# Designing a minibinder against a T9SS type A sorting domain

The chemical problem at this site was to cover exposed hydrophobic side chains while accommodating the charges around them. The target, a T9SS type A sorting domain-containing protein from Bacteroidota, offered methionines and tyrosines on its strands, with arginine and lysine close by and a leucine-bearing loop alongside. All structures and binding effects described here were computed, and none was measured experimentally.

Target sequence, possibly a single domain of the protein: MSDPTTVTQTGIKDDNVAASSVIDEEVSFEIAAYPNPVDGILNVSVRGIEEVDAALYIMDLSGKLISIQEMKTTAVTVDMSSYASGTYMIRYKDVQGRTGSLKITRK

Starting minibinder, 87 residues: DGFFFFYFFNGFSEDDFIEMVEFVKEDLDGLKDVYRDDPDNIDELFAEIRNNAKEIIEKVKNPEVKTAAKEFLEIHDKIYKELKAEQ

Predicted structure:
Amino acid sequence: MSDPTTVTQTGIKDDNVAASSVIDEEVSFEIAAYPNPVDGILNVSVRGIEEVDAALYIMDLSGKLISIQEMKTTAVTVDMSSYASGTYMIRYKDVQGRTGSLKITRK
Amino acid sequence: DGFFFFYFFNGFSEDDFIEMVEFVKEDLDGLKDVYRDDPDNIDELFAEIRNNAKEIIEKVKNPEVKTAAKEFLEIHDKIYKELKAEQ
Repeated sequence: MSDPTTVTQTGIKDDNVAASSVIDEEVSFEIAAYPNPVDGILNVSVRGIEEVDAALYIMDLSGKLISIQEMKTTAVTVDMSSYASGTYMIRYKDVQGRTGSLKITRK
Repeated sequence: DGFFFFYFFNGFSEDDFIEMVEFVKEDLDGLKDVYRDDPDNIDELFAEIRNNAKEIIEKVKNPEVKTAAKEFLEIHDKIYKELKAEQ
């Protein structure tokens, strides 16, 4: 359980990474996605959670739900190559009720 | 209930809705591009947004959510009218 020193907290200044921290006082977890902006494949990762069982909800700025994708590991890819250019909101929600949101720009 | 069924069934909260509206306010051109990506259907998109926003304004108790929904509707209405004028 060593601390990976590349966690989102030090990467808050990394402009190519969108990240969201959700605070549970005993455990802080981070959701990150890159590259942002993205032109094809978006990598989505979670740190601070050992067993990920979640869904990613992807919606456009109009509030239209575009896709729901399962996330069963700490890293998945989202194929955004068919997405129109624009801004999207990605919402992580796991079976324990932990949530986080990211803003992603599709070039 | 249209909005509550859609919103909670897909795992979004009142705070998530407010945050989404703030994202839209920060990127109005991005929202305009959503409409332009499907130009034959802008009437249907706006109608859906209007109906959902009005339901939120009427039924949700949280005044911050009501305010966000009013702003969301106003932004969409402005963009929709601009795009209809361009057709």

In the starting model, the binder's second helix lay across target Met59, Met89 and Arg91, while its later helices met the target loop running from Asp60 to Leu65. A script chose each replacement and made it in the incumbent, the best design up to that point.

1. Met20Phe changed a residue in the binder's second helix that rested against target Met59, Gly63 and Met89. The mutant came out far ahead in the prediction and became the incumbent. Phe20 kept those partners and added target Leu61 and Ser62, while the pose shifted and binder Phe72 lost contact with target Ser62. The ring probably helped this version of the binder settle between strands and loop, although its own packing could not be separated from the effect of the shift.

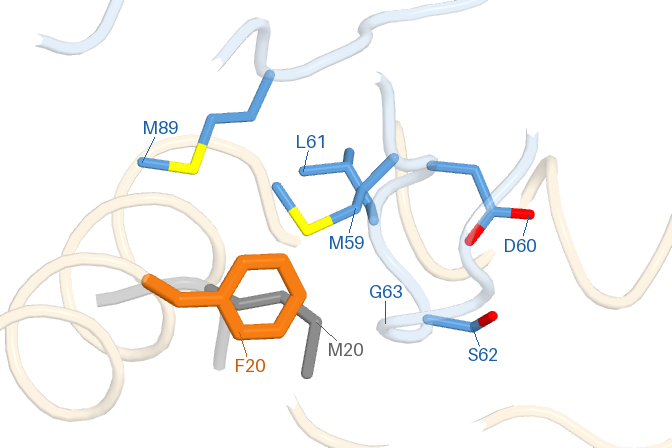
Met20Phe is shown with the old side chain in gray, the new one in orange, and target residues including Met59, Leu61 and Met89 in blue. In every panel, a dashed line is a polar contact in that particular model; the description keeps to bonds found in a majority of the models.

2. Gly30Gln added a side chain in the third helix, where glycine had only grazed target Leu61. This mutant ranked lower and was dropped. The glutamine merely brushed target Leu61 and Thr87, and a backbone hydrogen bond from binder Gly11 to target Lys93 disappeared. The added bulk apparently bought too little packing to offset that loss.

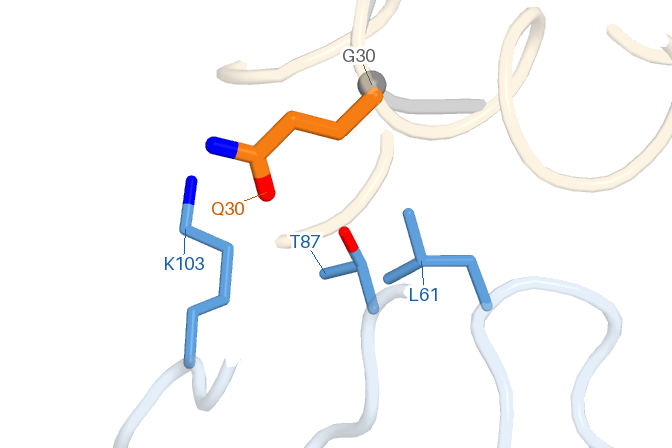
Gly30Gln is shown near target Leu61, Thr87 and Lys103, with the old binder laid onto the new pose.

3. His76Phe replaced a histidine in the fifth helix that lay against target Ser62. The replacement was predicted to weaken binding greatly, so histidine stayed. Phe76 had no lasting target contact, the pose moved, and binder Leu31 also parted from Ser62. A polar imidazole may have suited the surroundings of the serine better than a larger, wholly nonpolar ring.

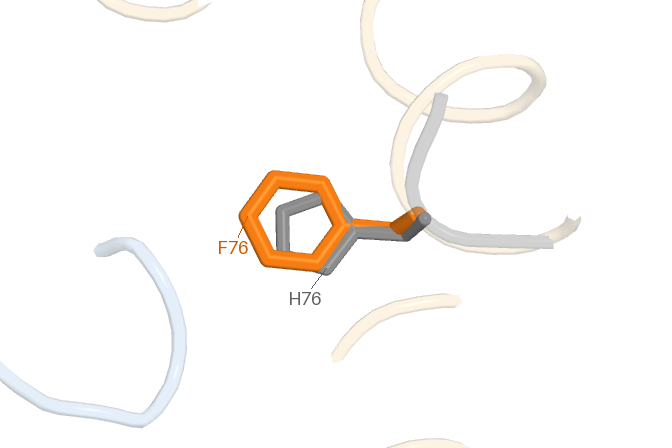
His76Phe is shown with the old binder laid onto the new pose and no target residue near enough to draw.

4. Phe23Leu removed a ring in the second helix that touched target Leu61, Tyr88, Met89 and Lys103. The mutant came out behind in the prediction and was set aside. Leucine managed only a glancing contact with target Met89. Hydrophobicity alone seemed insufficient here, where spanning the patch probably took the reach and broad face of the ring.

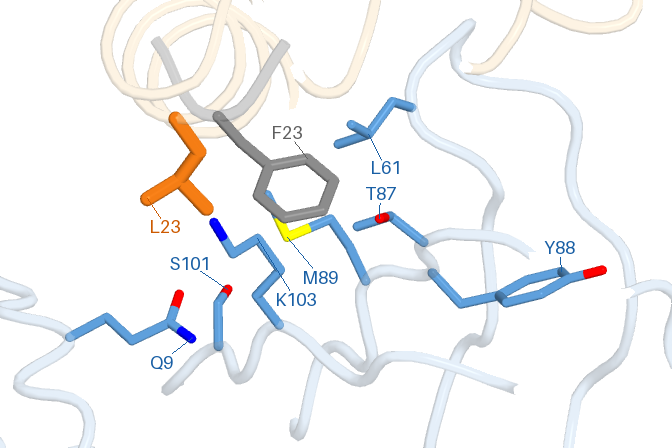
Phe23Leu is shown among target residues including Leu61, Tyr88, Met89 and Lys103.

5. Phe20Trp enlarged the ring that sat against target Met59, Leu61, Ser62, Gly63 and Met89. It ranked lower, and phenylalanine remained. Tryptophan retained Ser62, Gly63 and Met89 but lost Met59 and Leu61, which suggested that the indole was too bulky to seat against those hydrophobic side chains.

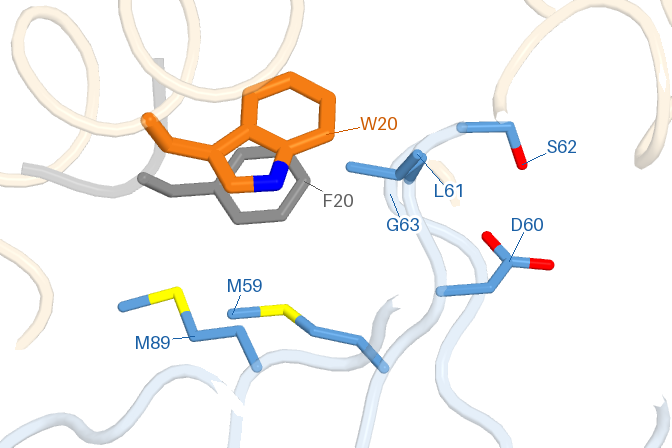
Phe20Trp is shown beside target Met59, Met89 and the loop from Asp60 to Gly63.

6. Asn10His altered the loop after the first helix, where asparagine made marginal contact with target Tyr57. The prediction was essentially unchanged, and the incumbent stood. Histidine found no consistent partner, and binder Phe20 slipped off target Met59. The side chain at position 10 probably contributed little in either form.

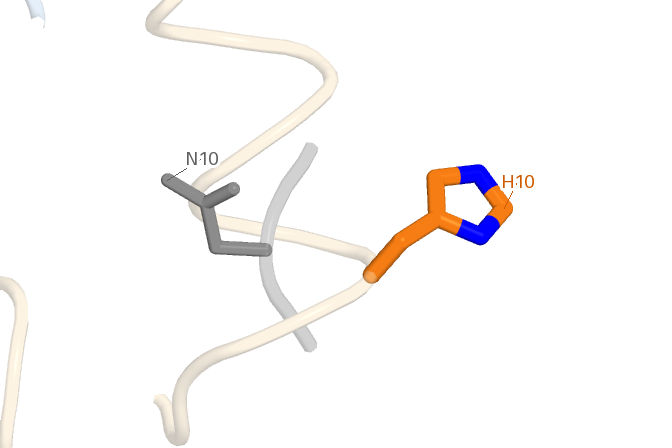
Asn10His is shown with the old binder superposed on the new pose and no target residue within drawing range.

7. Asp27Asn neutralized a residue in the loop after the second helix that touched target Leu61 and hydrogen-bonded to target Thr87. This was predicted to strengthen binding by a large margin, and the mutant became the incumbent. Asn27 stayed against Leu61 but now leaned on target Lys103 and hydrogen-bonded to it in place of Thr87. An acid might have seemed the natural partner for lysine, but a carboxylate is costly to strip of water beside a leucine. The amide probably supplied a hydrogen bond at a lower price.

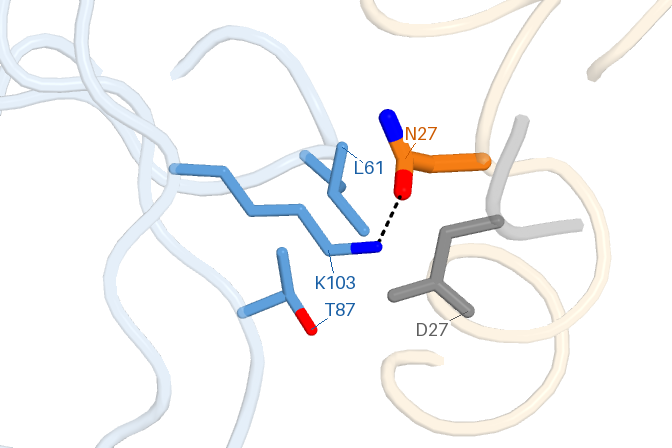
Asp27Asn is shown with target Leu61, Thr87 and Lys103.

8. Phe20Met restored the original residue where the ring now touched target Met59, Leu61, Gly63 and Met89. The mutant ranked about level, and Phe20 was retained. Methionine reached only Met59 and Gly63, and binder Asn27 lost its packing against target Lys103. However, binder Phe3 picked up target Gly63 and Lys64, and binder Glu19 picked up target Met89. These contacts may have compensated, and the ring's earlier advantage evidently depended on the rest of the interface.

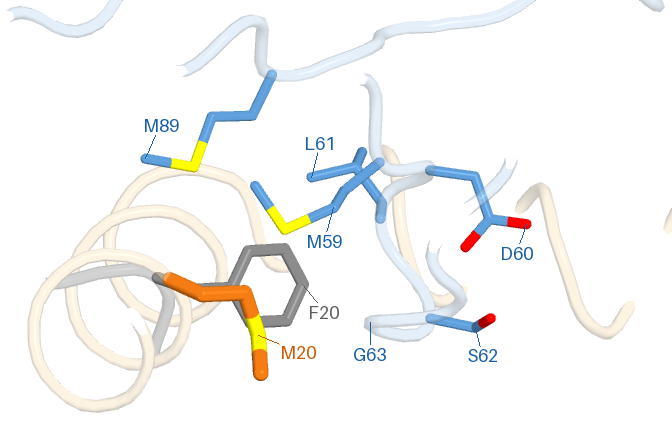
Phe20Met is shown with target residues including Met59, Leu61, Gly63 and Met89.

9. Gly2Leu put a hydrophobic side chain near the binder's amino terminus, where glycine had skimmed target Leu65. The ranking hardly moved, and the replacement was not kept. Leucine made no persistent target contact, so it presumably buried nothing useful.

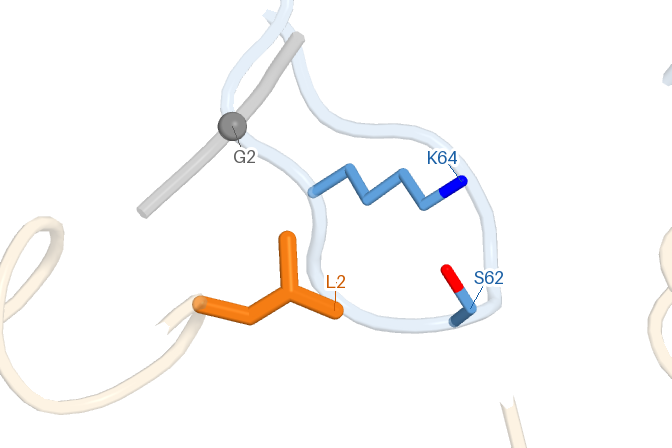
Gly2Leu is shown near target Ser62 and Lys64, with the old binder laid onto the new pose.

10. Val34Leu lengthened a residue in the third helix that only just reached target Leu61 and Ser62. The mutant came out ahead in the prediction and took over as incumbent. Leu34 settled against target Asp60, Leu61 and Ser62. Elsewhere, binder Phe3 gained target Lys64 and binder Tyr7 gained target Leu65, while binder Leu31 lost Ser62. The extra carbon probably closed a gap at the loop that valine had been too short to fill.

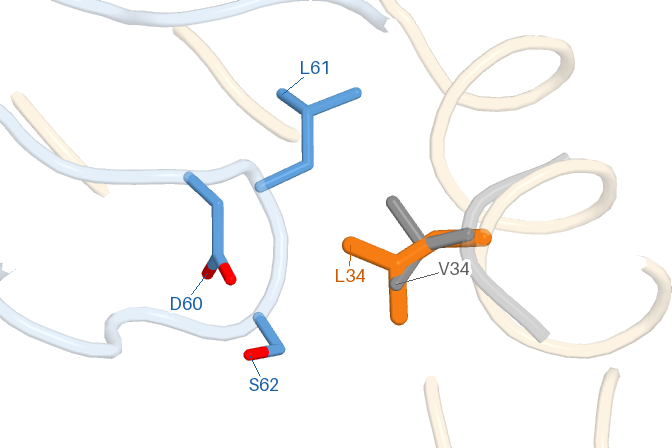
Val34Leu is shown beside target Asp60, Leu61 and Ser62.

11. Phe20Ser put a small polar residue in place of the ring that contacted target Met59, Leu61, Gly63 and Met89. Predicted binding weakened, and the mutant was discarded. Serine kept only Met59, probably leaving much of the hydrophobic patch poorly covered.

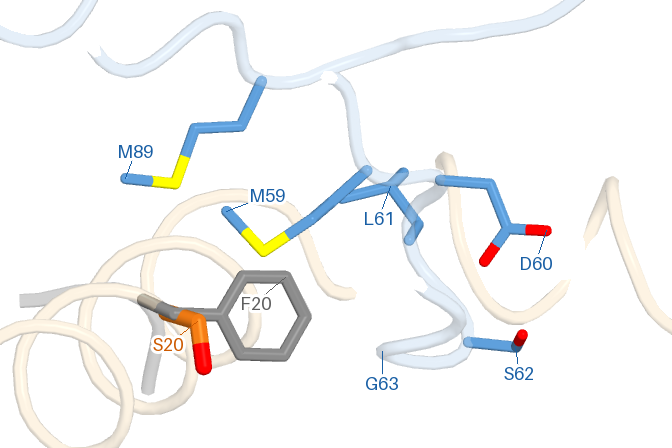
Phe20Ser is shown with target Met59, Met89 and the loop from Asp60 to Gly63.

12. Leu28Val shortened a residue in the third helix that had no regular contact with the target. It came out even with the incumbent, which stayed. Valine likewise made no steady contact, and although binder Phe3 and Leu31 both gained target Ser62, those additions brought no evident benefit.

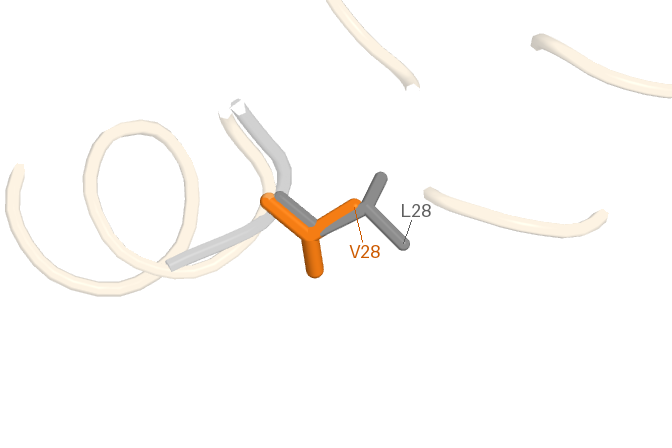
Leu28Val is shown with no target residue close enough to draw.

13. Glu19Val removed an acid in the second helix that lay along target Met89 and Arg91. The mutant ranked about the same and was not adopted. Valine held Arg91 and lost Met89, suggesting that neither the glutamate's charge nor its extra reach mattered much.

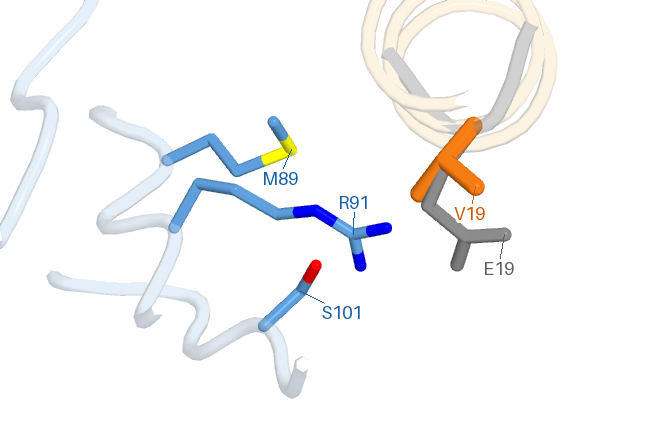
Glu19Val is shown with target Met89, Arg91 and Ser101.

14. Phe3Tyr added a hydroxyl to a ring in the first helix that rested on target Lys64. Neither design pulled ahead in the prediction, so phenylalanine stayed. Tyrosine lay against target Gly63 instead, apparently trading one peripheral contact for another of similar worth.

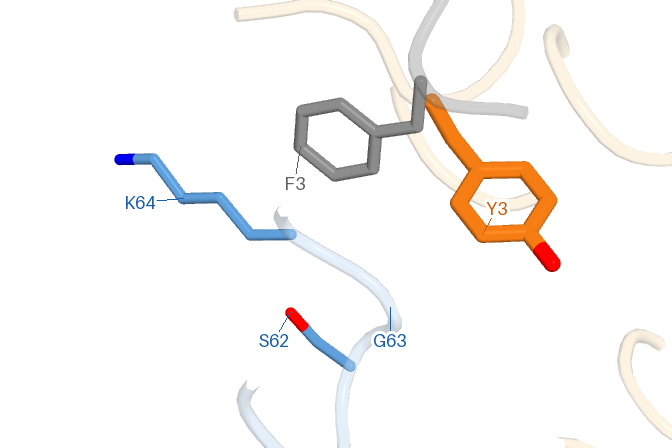
Phe3Tyr is shown beside target Ser62, Gly63 and Lys64.

15. Phe4Tyr made the same replacement at the next residue, which lightly touched target Gly63. Predicted binding stayed much as it was, and so did the incumbent. The tyrosine had no stable target partner, and binder Tyr7 lost its packing against target Leu65. Position 4 seemed to lie outside the working interface.

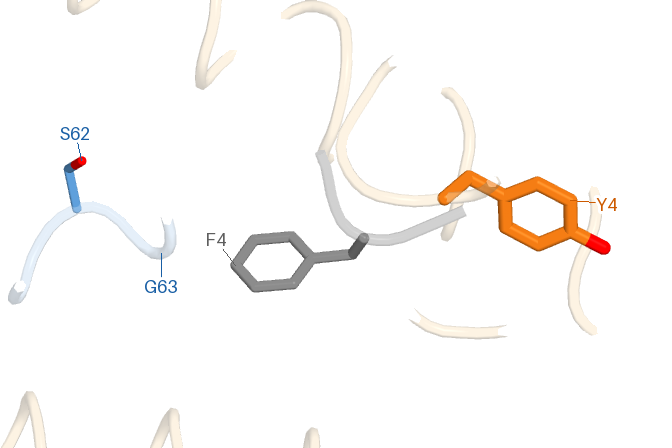
Phe4Tyr is shown near target Ser62 and Gly63.

16. Phe12Trp enlarged a binder loop residue that covered target Tyr57 and Met59. The result was roughly a tie, and Phe12 was kept. Tryptophan held both partners and reached target Arg91, but binder Phe3 and Tyr7 lost their packing against target Lys64 and Leu65, respectively. The gain and the losses may have cancelled.

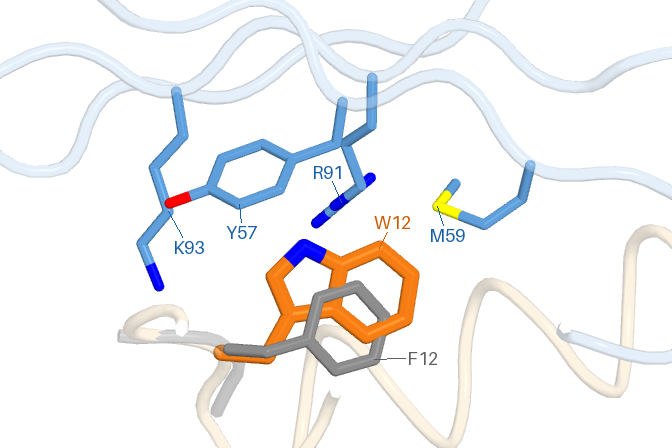
Phe12Trp is shown with target Tyr57, Met59, Arg91 and Lys93, the old binder having been laid onto the new pose.

17. Phe20Lys placed a positive charge where the ring met target Met59, Leu61, Gly63 and Met89. The mutant ranked far lower and was rejected. It could not be placed reliably on the target, so its contacts could not be interpreted. A plausible cause was the cost of burying a charge in a hydrophobic patch already bordered by basic residues.

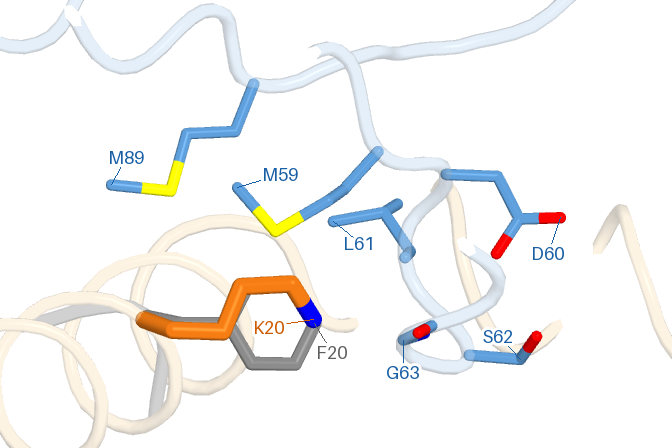
Phe20Lys is shown laid onto the earlier design's pose, near target residues including Met59, Leu61 and Met89.

18. Phe20Tyr added a hydroxyl to the same ring, still in contact with target Met59, Leu61, Gly63 and Met89. It finished about level in the prediction and did not displace the incumbent. Tyrosine kept its packing against Met59, Gly63 and Met89 and hydrogen-bonded to the target backbone at Asp60, Leu61 and Gly63. Both it and binder Leu34, however, lost their packing against Leu61. The new bonds probably just repaid that loss and the cost of desolvating the hydroxyl.

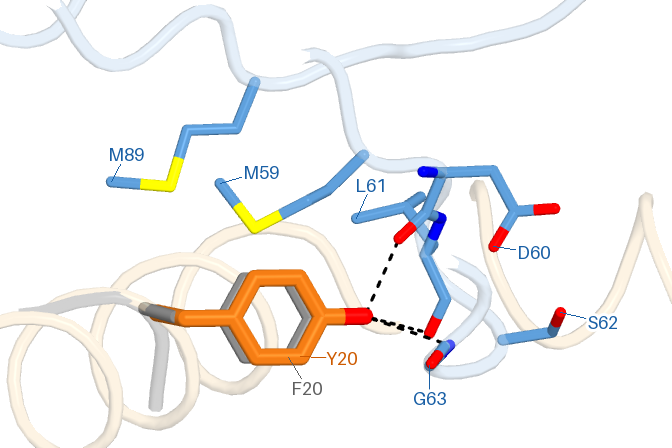
Phe20Tyr is shown with target residues including Met59, Asp60, Leu61, Gly63 and Met89.

The best design overall was Met20Phe + Asp27Asn + Val34Leu. It ranked far higher than the start, and its interface was predicted with confidence.

Final sequence: DGFFFFYFFNGFSEDDFIEFVEFVKENLDGLKDLYRDDPDNIDELFAEIRNNAKEIIEKVKNPEVKTAAKEFLEIHDKIYKELKAEQ

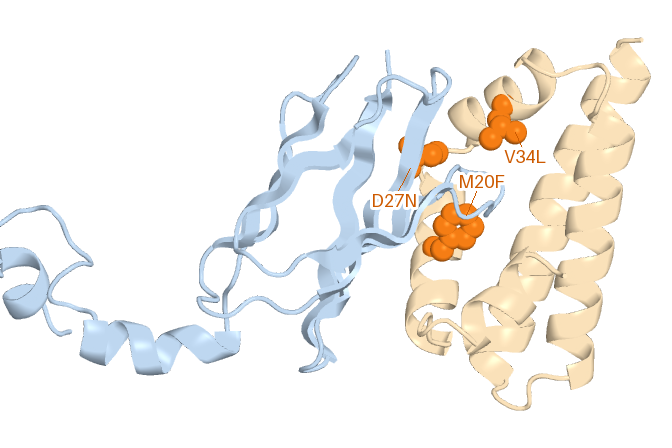
The whole final complex is shown with the target in pale blue, the binder in pale orange, and the side chains from Met20Phe + Asp27Asn + Val34Leu as orange spheres.

The predictions favored a binder that covered target Met59, Leu61 and Met89 with hydrophobic side chains of fitting size. At binder position 20, phenylalanine served well, and tyrosine and methionine each matched it in designs carrying Asn27. Position 23 did better with an aromatic ring than with leucine, and position 34 with leucine's reach than with valine. Two polar choices also mattered: a neutral amide at position 27, between target Leu61 and Lys103, and histidine at position 76, beside target Ser62.

Around this center, binder Tyr7 hydrogen-bonded to the target loop's backbone, Val24 and Leu31 flanked target Leu61, and Asp16 formed salt bridges with target Arg91 and Lys93, though none of these was tested by replacement. Either phenylalanine or tryptophan served at position 12, and the replacements at positions 2, 3, 4, 10, 19 and 28 made little difference. The predictions argued against tryptophan, serine and especially lysine at position 20, and against leucine at 23, aspartate at 27, glutamine at 30 and phenylalanine at 76.